A tryptophan on a loop near the end of this protein gives a binder something rare to work with: a broad, flat aromatic surface. Around it lie a stretch of acidic residues, a loop rich in asparagine and proline, and a helix edge with polar side chains. The target is a cupin domain-containing protein from Mycobacteriaceae, and the binder is a nanobody. Every structure and every outcome below comes from computation; nothing here has been tested in a binding assay.

Target sequence: MLVEKNPTTGRTVDLLGFAIEFLTPLDDDDQDFATMRGRIPAGGYIPLHAHDETESFLLESGSLQVLRIDADDNHQWVTAQPGDYVHIPNNVPHALHNPGTTDAVQLIGGTPRLARFLRDAATPDDAPVEWSFADGAARMQQTAERYGYWLASPAENQRYGITL
Starting nanobody sequence: QVQLVESGGGLVQAGGSLRLSCAASGFTYRILDMRWYRQAPGKEREWVAAIDVDDGETYYADSVKGRFTISRDNAKNTVYLQMNSLKPEDTAVYYCNVHVLLRSARIEQYWGQGTQVTVSA

Structure prediction before any mutation:
Amino acid sequence: MLVEKNPTTGRTVDLLGFAIEFLTPLDDDDQDFATMRGRIPAGGYIPLHAHDETESFLLESGSLQVLRIDADDNHQWVTAQPGDYVHIPNNVPHALHNPGTTDAVQLIGGTPRLARFLRDAATPDDAPVEWSFADGAARMQQTAERYGYWLASPAENQRYGITL
Amino acid sequence: QVQLVESGGGLVQAGGSLRLSCAASGFTYRILDMRWYRQAPGKEREWVAAIDVDDGETYYADSVKGRFTISRDNAKNTVYLQMNSLKPEDTAVYYCNVHVLLRSARIEQYWGQGTQVTVSA
């Protein structure tokens, strides 16, 4: 267990078109923190969802909007610029949007369980050539059910302008 | 205190119908959706149907499409599951589930106690 500058496992997965690079080990029981680097393509959305694992990110490049909703039917898209740090408490619903013309690159901190969720929900290494968006969406849904994560319905996402 | 109380379960022959009810009380914050799940002996709990509270849109698992209908009483916080053309494979404990957005901006979910549905051949 060495101090490392710019560590990576070298593993990257595809999650419905979003790339996730795992920077820290996924299956080391002695670890209590996970770090990942995510790439959200221009115009991309991460739909509204919630999970028991707290998550934070530092925006490295590009631009991101984070959806915040409240119990009084109000919502706000909060803009993050490079260098901004965003903290998402456990079970707080959130969505992401890249409104820009380049990739949004984020350094993500969370729990090892959240990192394993991303691995498990991602396109399988042995996915067939004809693997579709629908196949990926189904895998996301099934994995979220297994982890106990809340995914908003298509109609709820559409309320906030999130079309998948 | 949020409480969910299911009713309407029972024994029915294949091809029959049952209507489940879930009475929800004690909500002081925004309800996002109401759902039905089921769990057969020795199997994982599975999602059956959902209704969005804000716009009333409904969603179904493939195994029940065309046979089951979820609905909500607008005057009461009560959700229903009308189950038609029942099959022995529908035998399970049926659970009501609700997702609520709290003032803390956190989601909480609540489960009912379950109601047994048994479909005989």
């Amino acid at each position: 267990m060495l101090v490392e500058k710019n560590p990576t496992t070298g593993r990257t997965v595809d999650l419905l078109g979003f790339a996730i690079e795992f920077l820290t080990p996924l299956d080391d029981d002695d670890q209590d923190f996970a770090t990942m680097r995510g790439r959200i393509p221009a115009g991309g959305y991460i739909p509204l969802h919630a999970h028991d694992e707290t998550e934070s990110f530092l925006l490295e490049s590009g631009s991101l909007q984070v959806l915040r909703i409240d119990a009084d039917d109000n919502h706000q898209w909060v803009t993050a610029q490079p260098g901004d740090y965003v903290h998402i408490p456990n079970n707080v619903p959130h969505a992401l949007h890249n409104p820009g013309t380049t990739d949004a690159v984020q350094l993500i901190g969370g729990t090892p369980r959240l990192a394993r969720f991303l691995r498990d929900a991602a396109t399988p290494d042995d996915a067939p050539v004809e693997w579709s968006f629908a196949d990926g969406a189904a895998r996301m849904q099934q994995t979220a059910e297994r982890y106990g994560y809340w995914l908003a319905s298509p109609a709820e996402n559409q309320r906030y302008g999130i079309t998948l | 205190q949020v409480q969910l109380v299911e009713s309407g379960g029972g024994l029915v022959q294949a091809g029959g119908s049952l209507r489940l009810s879930c009475a929800a009380s004690g909500f002081t914050y925004r309800i996002l959706d109401m759902r039905w799940y089921r769990q057969a002996p020795g199997k994982e709990r599975e999602w059956v149907a959902a209704i969005d509270v804000d716009d009333g849109e409904t969603y179904y698992a493939d195994s029940v499409k065309g046979r089951f209908t979820i609905s909500r009483d607008n005057a009461k916080n009560t959700v229903y599951l009308q189950m038609n053309s029942l099959k022995p494979e529908d035998t399970a404990v049926y659970y009501c589930n609700v997702h609520v957005l709290l003032r803390s901006a956190r989601i909480e979910q609540y489960w009912g106690q379950g109601t047994q549905v048994t479909v005989s051949a």

Numbering runs sequentially along each chain, so it will not match standard antibody schemes. The tryptophan is the target's W150. In the starting model, the binder's L32 and H99 pack on it, along with I107. R30 in CDR1 faces the acidic residues D73 and E156, while R106 and I107 in CDR3 hold the target's N90 and N91 loop. Each step below changes the best design so far, called the parent.

### Step 1: A105G

A105 sits in CDR3, lightly touching the target's I69, N91, V92 and P93. This substitution removes its only side-chain carbon.

Effect on affinity, A105G: detrimental, according to the prediction. The parent stays as it was.

G105 still grazes N91, V92 and P93, but loses I69. Further away, the binder's R30 gives up its H-bond to the backbone of D70 and its packing on A71 and D73. Glycine is more flexible than alanine, so a looser CDR3 may be part of the cause.

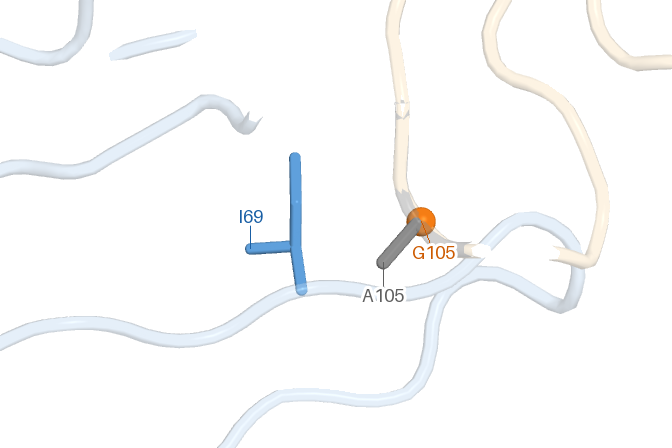
Close-up of A105G, with the old side chain in gray, the new one in orange and the target's I69 in blue. Each close-up shows one of several predicted models, with close polar atoms joined by dashes; some don't hold up in repeat predictions, and the text doesn't count them.

### Step 2: R30G

R30 is the busiest residue in CDR1. It forms salt bridges with the target's D73 and E156, H-bonds to Y160 and to the backbone of D70, and packs on A71 and D73. It also sits close to R159, a like charge. Glycine removes the whole side chain.

Here's my read on R30G: probably a loss in predicted affinity. The parent is kept.

G30 has no lasting contact with the target. Nearby, D52 loses its H-bond to S153 and E57 its packing on A155, while I107 picks up A50. The likely reason is charge: glycine offers nothing to pair with D73 and E156.

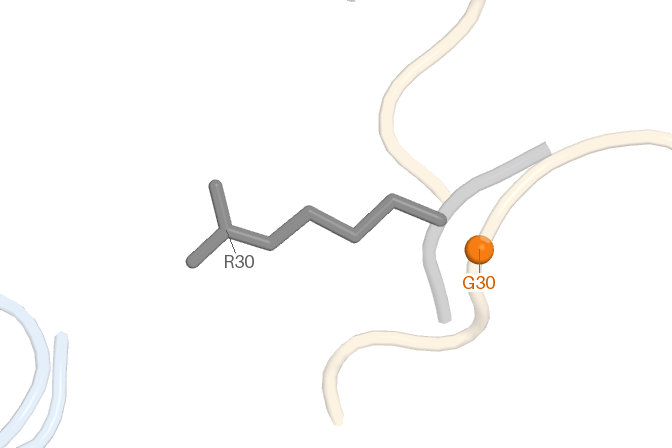
Close-up of R30G, with the old binder laid onto the new pose; no target residue is close enough to be drawn.

### Step 3: Y59F

Y59, in CDR2, packs on the target's S153 and P154 and H-bonds to the backbone of A155. Phenylalanine keeps the ring and drops the hydroxyl.

The verdict on Y59F is unchanged binding, as far as the model can tell. The parent carries on.

F59 still packs on S153 and P154, but the H-bond to A155 is gone. That bond presumably contributes little in this pose.

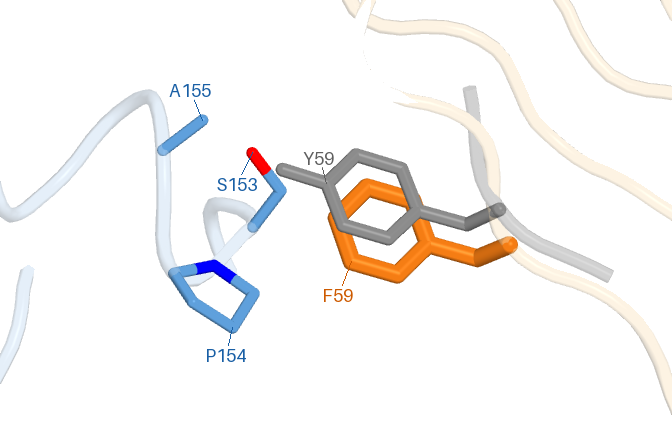
Close-up of Y59F beside the target's S153, P154 and A155.

### Step 4: Y59A

The same tyrosine, with the same contacts to S153, P154 and A155, is now cut back to alanine, so the ring goes as well as the hydroxyl.

With Y59A in place, the target is predicted to be engaged about as well as by the parent, which is retained.

A59 makes no lasting contact at all. Since neither the hydroxyl nor the ring seems to be missed, this edge of the interface probably carries little of the predicted binding.

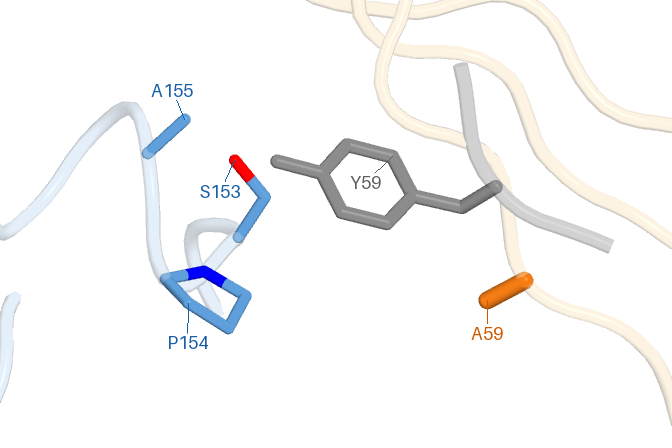
Close-up of Y59A beside the target's S153, P154 and A155.

### Step 5: R30I

Back to R30, with its salt bridges to D73 and E156 and its H-bonds to Y160 and the D70 backbone. Isoleucine replaces the charged chain with a branched, greasy one.

The R30I substitution is predicted to reduce affinity for the target, and by a wide margin. The parent does not change.

The model does not settle on a trustworthy placement for this variant, so its contacts can't be read. A nonpolar side chain facing acidic residues is a plausible culprit, since it can't answer their charge.

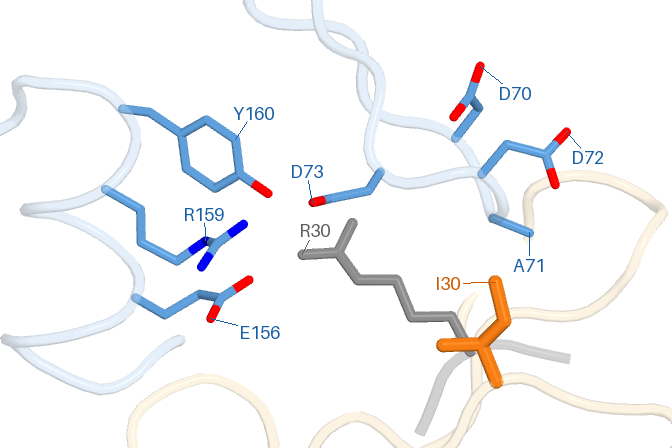
Close-up of R30I, with the variant laid onto the earlier design's pose, near the target's D70, A71, D72, D73, E156, R159 and Y160.

### Step 6: R30N

Asparagine is a gentler replacement for R30: still polar, but shorter and uncharged. At stake are the same contacts with D70, A71, D73, E156 and Y160.

Effect on predicted affinity, R30N: detrimental. The parent holds its place.

N30 reaches nothing lasting on the target, and the whole pose shifts. R35 now packs on E145, Y59 on Q141 and R106 on V92, while D52 loses its H-bond to S153. Polarity alone does not seem to replace the arginine's charge and reach.

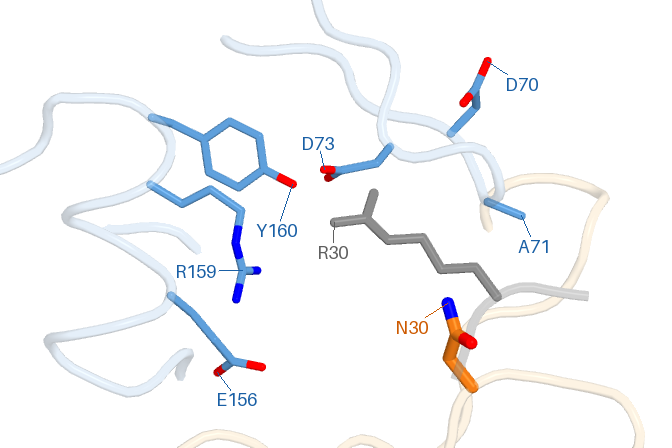
Close-up of R30N near the target's D70, A71, D73, E156, R159 and Y160.

### Step 7: R35Y/R106F

Two arginines become aromatic together. R35, in CDR1, only brushes the target's W150 and L151. R106, in CDR3, H-bonds to both the side chain and the backbone of N90 and packs on N91.

Here's my read on R35Y/R106F: probably a large loss in affinity, on the computed evidence. The parent remains.

No reliable pose emerges, so there are no new contacts to compare. Phenylalanine can't make the side-chain H-bonds that R106 gave to N90, which may matter, but the pair was changed together and the blame can't be divided.

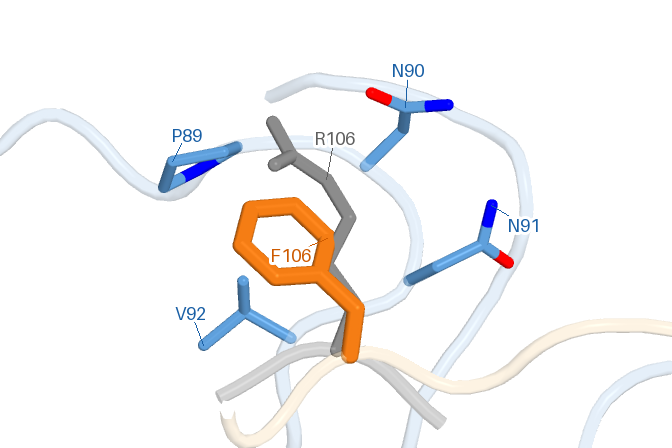
Close-up of R106F near the target's P89, N90, N91 and V92.

### Step 8: R30Y/L102Y

Here R30 becomes an aromatic residue with a hydroxyl, giving up its salt bridges to D73 and E156. At the same time L102, a CDR3 residue that just grazes the target's A71, also becomes tyrosine.

The verdict on R30Y/L102Y is strongly reduced binding, again as a prediction. The parent is unchanged.

Once more the model finds no dependable placement. Tyrosine is neutral and can't replace arginine's positive charge, though L102Y could share the responsibility.

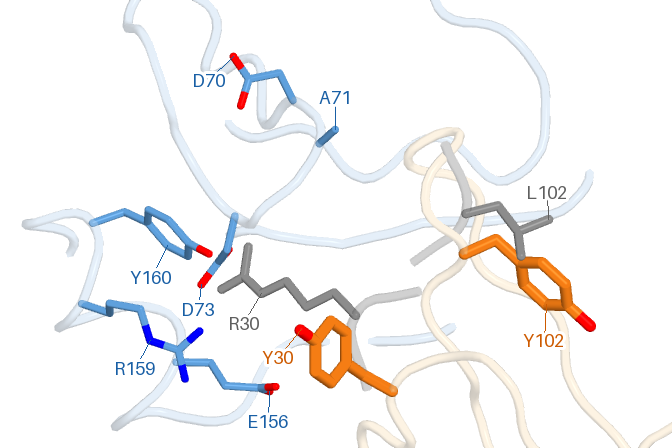
Close-up of R30Y/L102Y near the target's D70, A71, D73, E156, R159 and Y160.

### Step 9: D52G/I107V

D52, in CDR2, H-bonds to the target's S153. I107, in CDR3, packs on P93 and W150 and pairs backbone to backbone with N91. The first becomes glycine, the second the slightly smaller valine.

With D52G/I107V in place, the target is predicted to be engaged worse than by the parent, which stays.

G52 touches nothing for long. V107 keeps all of its predecessor's contacts and adds A50. Elsewhere, R30 loses the D70 backbone and A71, and L101 loses I69. The missing side chain at 52 is the more visible local loss, but this step can't separate the two substitutions.

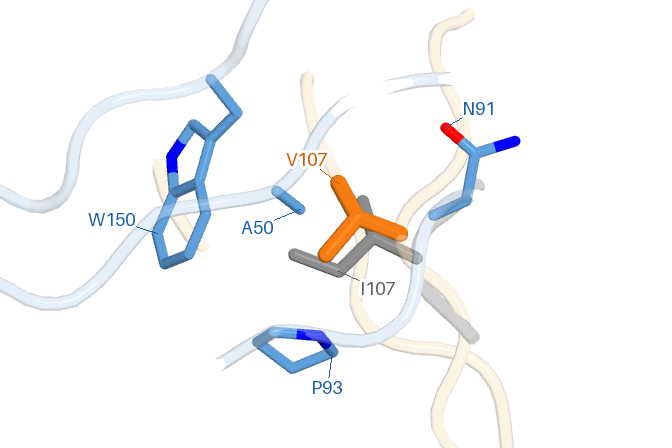
Close-up of I107V near the target's A50, N91, P93 and W150.

### Step 10: D52Y

D52 and its H-bond to S153 come up again, this time on their own. Tyrosine swaps a short acid for a large ring with a hydroxyl at its tip.

The D52Y substitution is predicted to enhance affinity for the target. It becomes the new parent.

The pose shifts, and Y52 H-bonds to Q141 and to the backbone of L151 while packing on S153. Y37 now H-bonds to the backbone of E145, and W47 packs on Q142. R30 pays for some of this, losing the D70 backbone and its packing on A71 and D73. The likely gain is reach: tyrosine combines a large surface with a polar group.

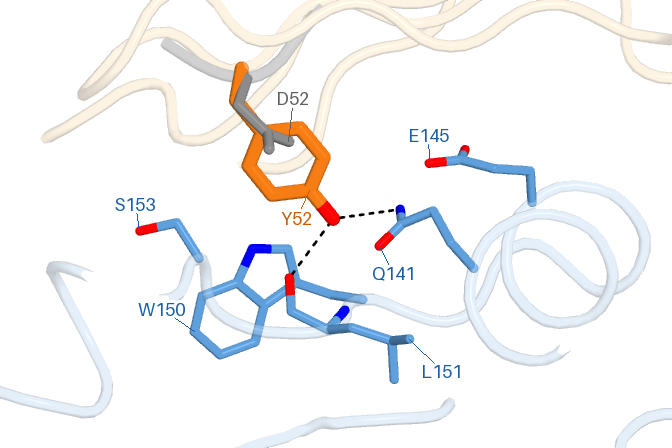
Close-up of D52Y, with the old binder laid onto the new pose, near the target's Q141, E145, W150, L151 and S153.

### Step 11: A105I

In the new parent, A105 packs on the target's D70. Isoleucine puts a much larger nonpolar side chain there.

Effect on affinity, A105I: none expected from the model. The parent is kept.

I105 does spread out, packing on I69, D70, A71 and P93. Meanwhile the salt bridges from R30 to D73 and from R103 to D72 disappear. More greasy contact evidently isn't enough to improve the prediction, and the contact changes don't fully explain why.

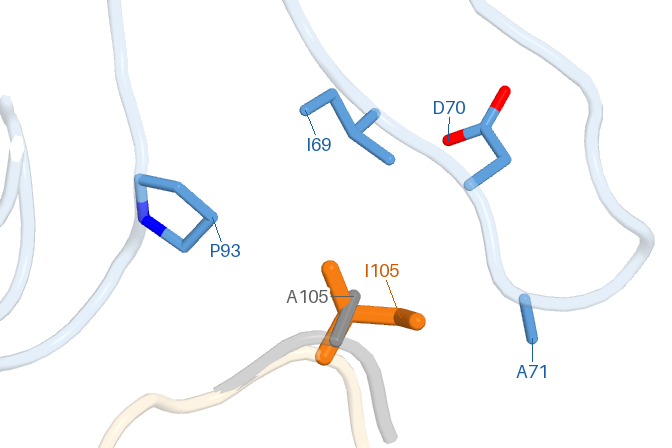
Close-up of A105I near the target's I69, D70, A71 and P93.

### Step 12: R35F/H99K

In this pose R35 packs on the target's E145 and forms a salt bridge with it. H99 H-bonds to the backbone of G148 and packs on W150. They become phenylalanine and lysine.

Here's my read on R35F/H99K: probably a large loss in predicted affinity. The parent survives.

F35 still packs on E145, without the salt bridge. K99 keeps the H-bond to G148 but no longer packs on W150, and Q109 loses its own H-bond to the G148 backbone. Losing a charge pair and an aromatic partner for W150 would fit the result, though the two can't be weighed separately.

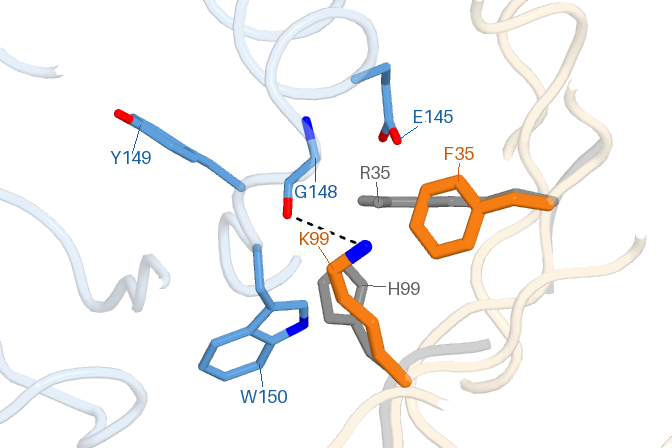
Close-up of R35F/H99K near the target's E145, G148, Y149 and W150.

### Step 13: Y29G

Y29, in CDR1, does little more than skim the target's D72. Glycine takes away its side chain.

The verdict on Y29G is reduced binding, by prediction. The parent stays in place.

G29 has no lasting contact, but the larger changes are elsewhere: Y52 loses its H-bond to Q141, Y37 its H-bond to the E145 backbone, and W47 its packing on Q142. New contacts, such as D54 with the backbone of E156, don't make up for them. Glycine's flexibility may loosen CDR1 and disturb its neighbors.

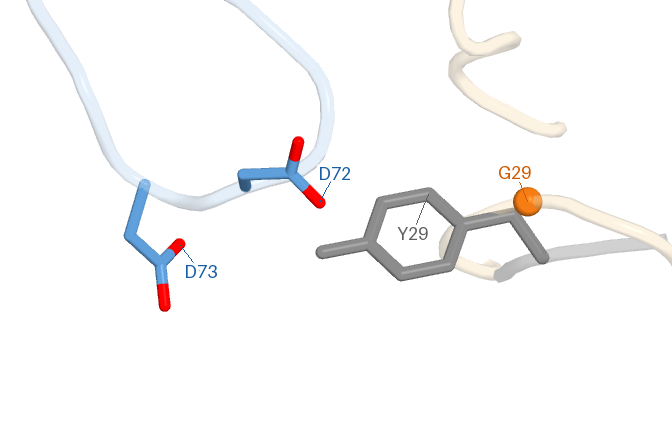
Close-up of Y29G near the target's D72 and D73.

### Step 14: I107V

I107 packs on the target's A50, P93 and W150 and shares a backbone-to-backbone H-bond with N91. Valine, one carbon smaller, now replaces it alone.

With I107V in place, the target is predicted to be engaged better than by the parent. The substitution is carried forward.

V107 keeps every one of those contacts. Y29 gains an H-bond to D73, while R30 and R103 lose their salt bridges to D73 and D72. Nothing in this list clearly accounts for the gain; a slightly better fit for the smaller side chain is possible.

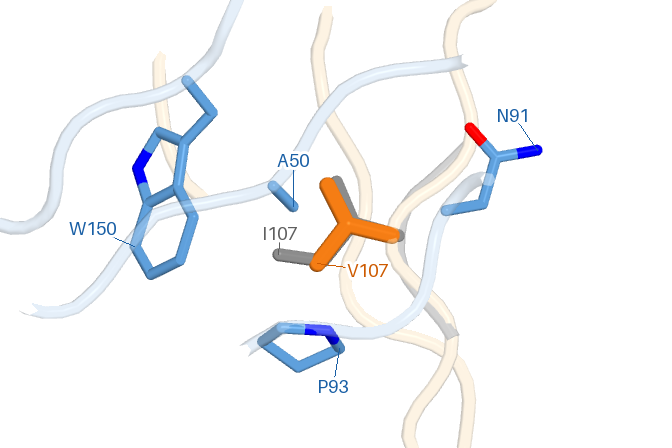
Close-up of I107V near the target's A50, N91, P93 and W150.

### Step 15: Y52F

Y52 H-bonds to Q141 and to the backbone of L151, and packs on S153. Phenylalanine tests the ring without its hydroxyl.

The Y52F substitution is predicted to reduce affinity for the target severely. The parent keeps its tyrosine.

F52 merely skirts W150 and L151. W47 also loses its packing on Q142, and the backbone of Y60 loses an H-bond to Q142. Removing one hydroxyl leaves two polar partners unanswered, which is the likely reason.

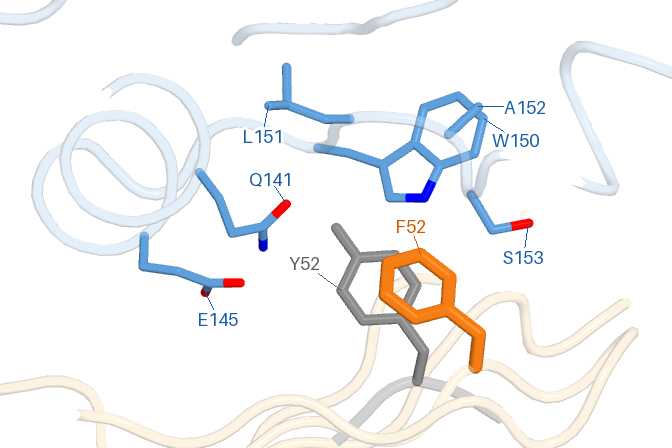
Close-up of Y52F near the target's Q141, E145, W150, L151, A152 and S153.

### Step 16: D33T/A105N

D33, in CDR1, lightly touches W150. A105 packs on the target's I69 and D70. Threonine replaces the acid, and asparagine brings a polar side chain to 105.

Effect on affinity, D33T/A105N: beneficial, in the model's estimate. Both substitutions enter the new parent.

T33 touches W150 as lightly as before. N105 H-bonds to the backbone of I69 and still packs on D70, and R106 now packs on N91, while Y29 loses its H-bond to D73. The new H-bond at 105 is the most visible gain, but with both changes made at once, T33 may contribute too.

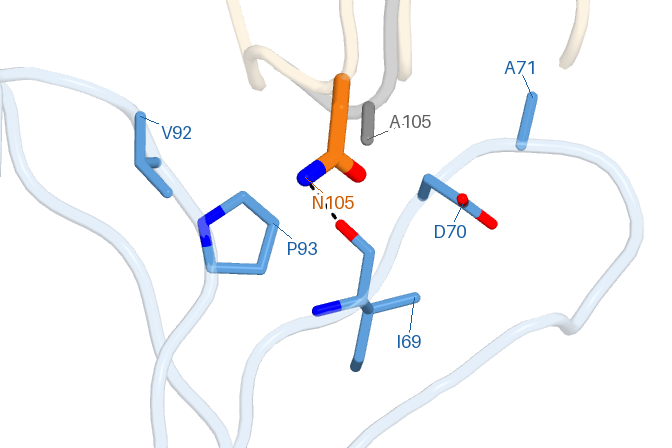
Close-up of A105N near the target's I69, D70, A71, V92 and P93.

### Step 17: R103F

R103, in CDR3, lies loosely against the target's A71 and D72. Phenylalanine trades its charge for an aromatic ring.

Here's my read on R103F: probably no real difference in predicted affinity. The parent is retained.

F103 still skims A71 but leaves D72. With so little contact before or after, this position probably has little influence on the predicted interface.

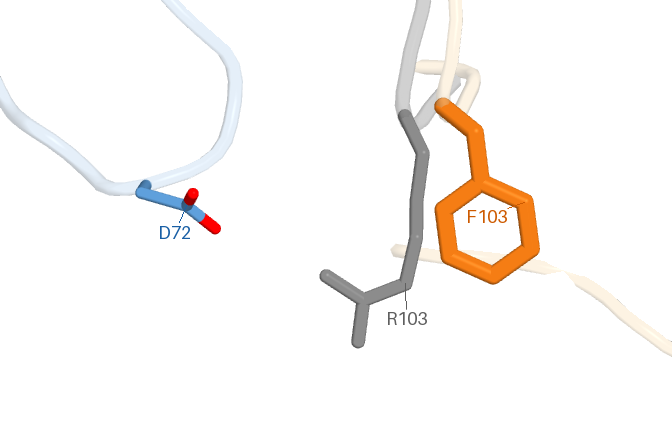
Close-up of R103F near the target's D72.

### Step 18: Y29L/Y52F

Y29 grazes A71 and D72. Y52 H-bonds to Q141 and to the backbone of L151, and packs on L151 and S153. Both lose their hydroxyls, the first becoming leucine and the second phenylalanine.

The verdict on Y29L/Y52F is greatly reduced binding, as predicted. The parent is left alone.

L29 just touches A71. F52 packs on A152 and S153, but both H-bonds are gone. Y52F was also strongly unfavorable by itself in step 15, so it probably accounts for much of the loss; the share due to Y29L is unknown.

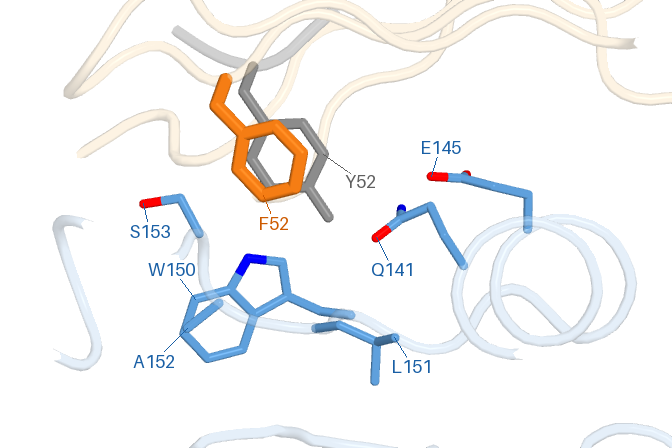
Close-up of Y52F near the target's Q141, E145, W150, L151, A152 and S153.

### The design that comes out ahead

The best design is the one from step 16, carrying D33T, D52Y, A105N and I107V. It is predicted to bind far better than the starting nanobody.

Final nanobody sequence: QVQLVESGGGLVQAGGSLRLSCAASGFTYRILTMRWYRQAPGKEREWVAAIYVDDGETYYADSVKGRFTISRDNAKNTVYLQMNSLKPEDTAVYYCNVHVLLRSNRVEQYWGQGTQVTVSA

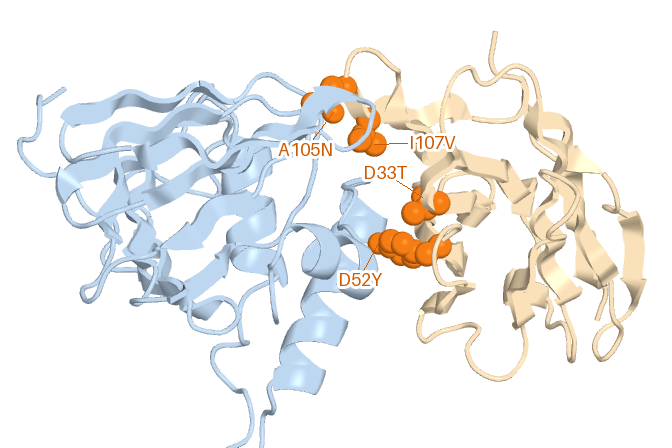
The whole final complex, with the target in pale blue, the binder in pale orange and the side chains that differ from the start as orange spheres.

### What this target wants from a binder

The predictions favor a tyrosine at binder position 52 above all. Its ring and hydroxyl together serve Q141, L151 and S153, and phenylalanine is not an adequate substitute.

Around W150, they favor a snug, mostly nonpolar setting. Valine at 107 does better than isoleucine in the improved pose, while packing on A50, P93 and W150. L32 and H99 also pack on W150 in the final model, though L32 was never varied and H99 was changed only together with R35.

The target's acidic residues call for positive charge. At position 30, every replacement for arginine looked worse, although L102 changed alongside one of them. All were tried in the starting pose, and R30 makes few favorable contacts in the final one, so its present value is less certain. R35 pairs with E145, and R106 holds N90 and N91; both look worth keeping, but each was tested only in combination.

At 105, a small polar residue seems to suit the I69 and D70 edge. Glycine looked worse and isoleucine no better, while asparagine's benefit is tied to D33T. Glycine at 29 is also best avoided. Positions 59 and 103 appear tolerant, at least in the designs where they were tried, which makes them reasonable places to change residues for other reasons.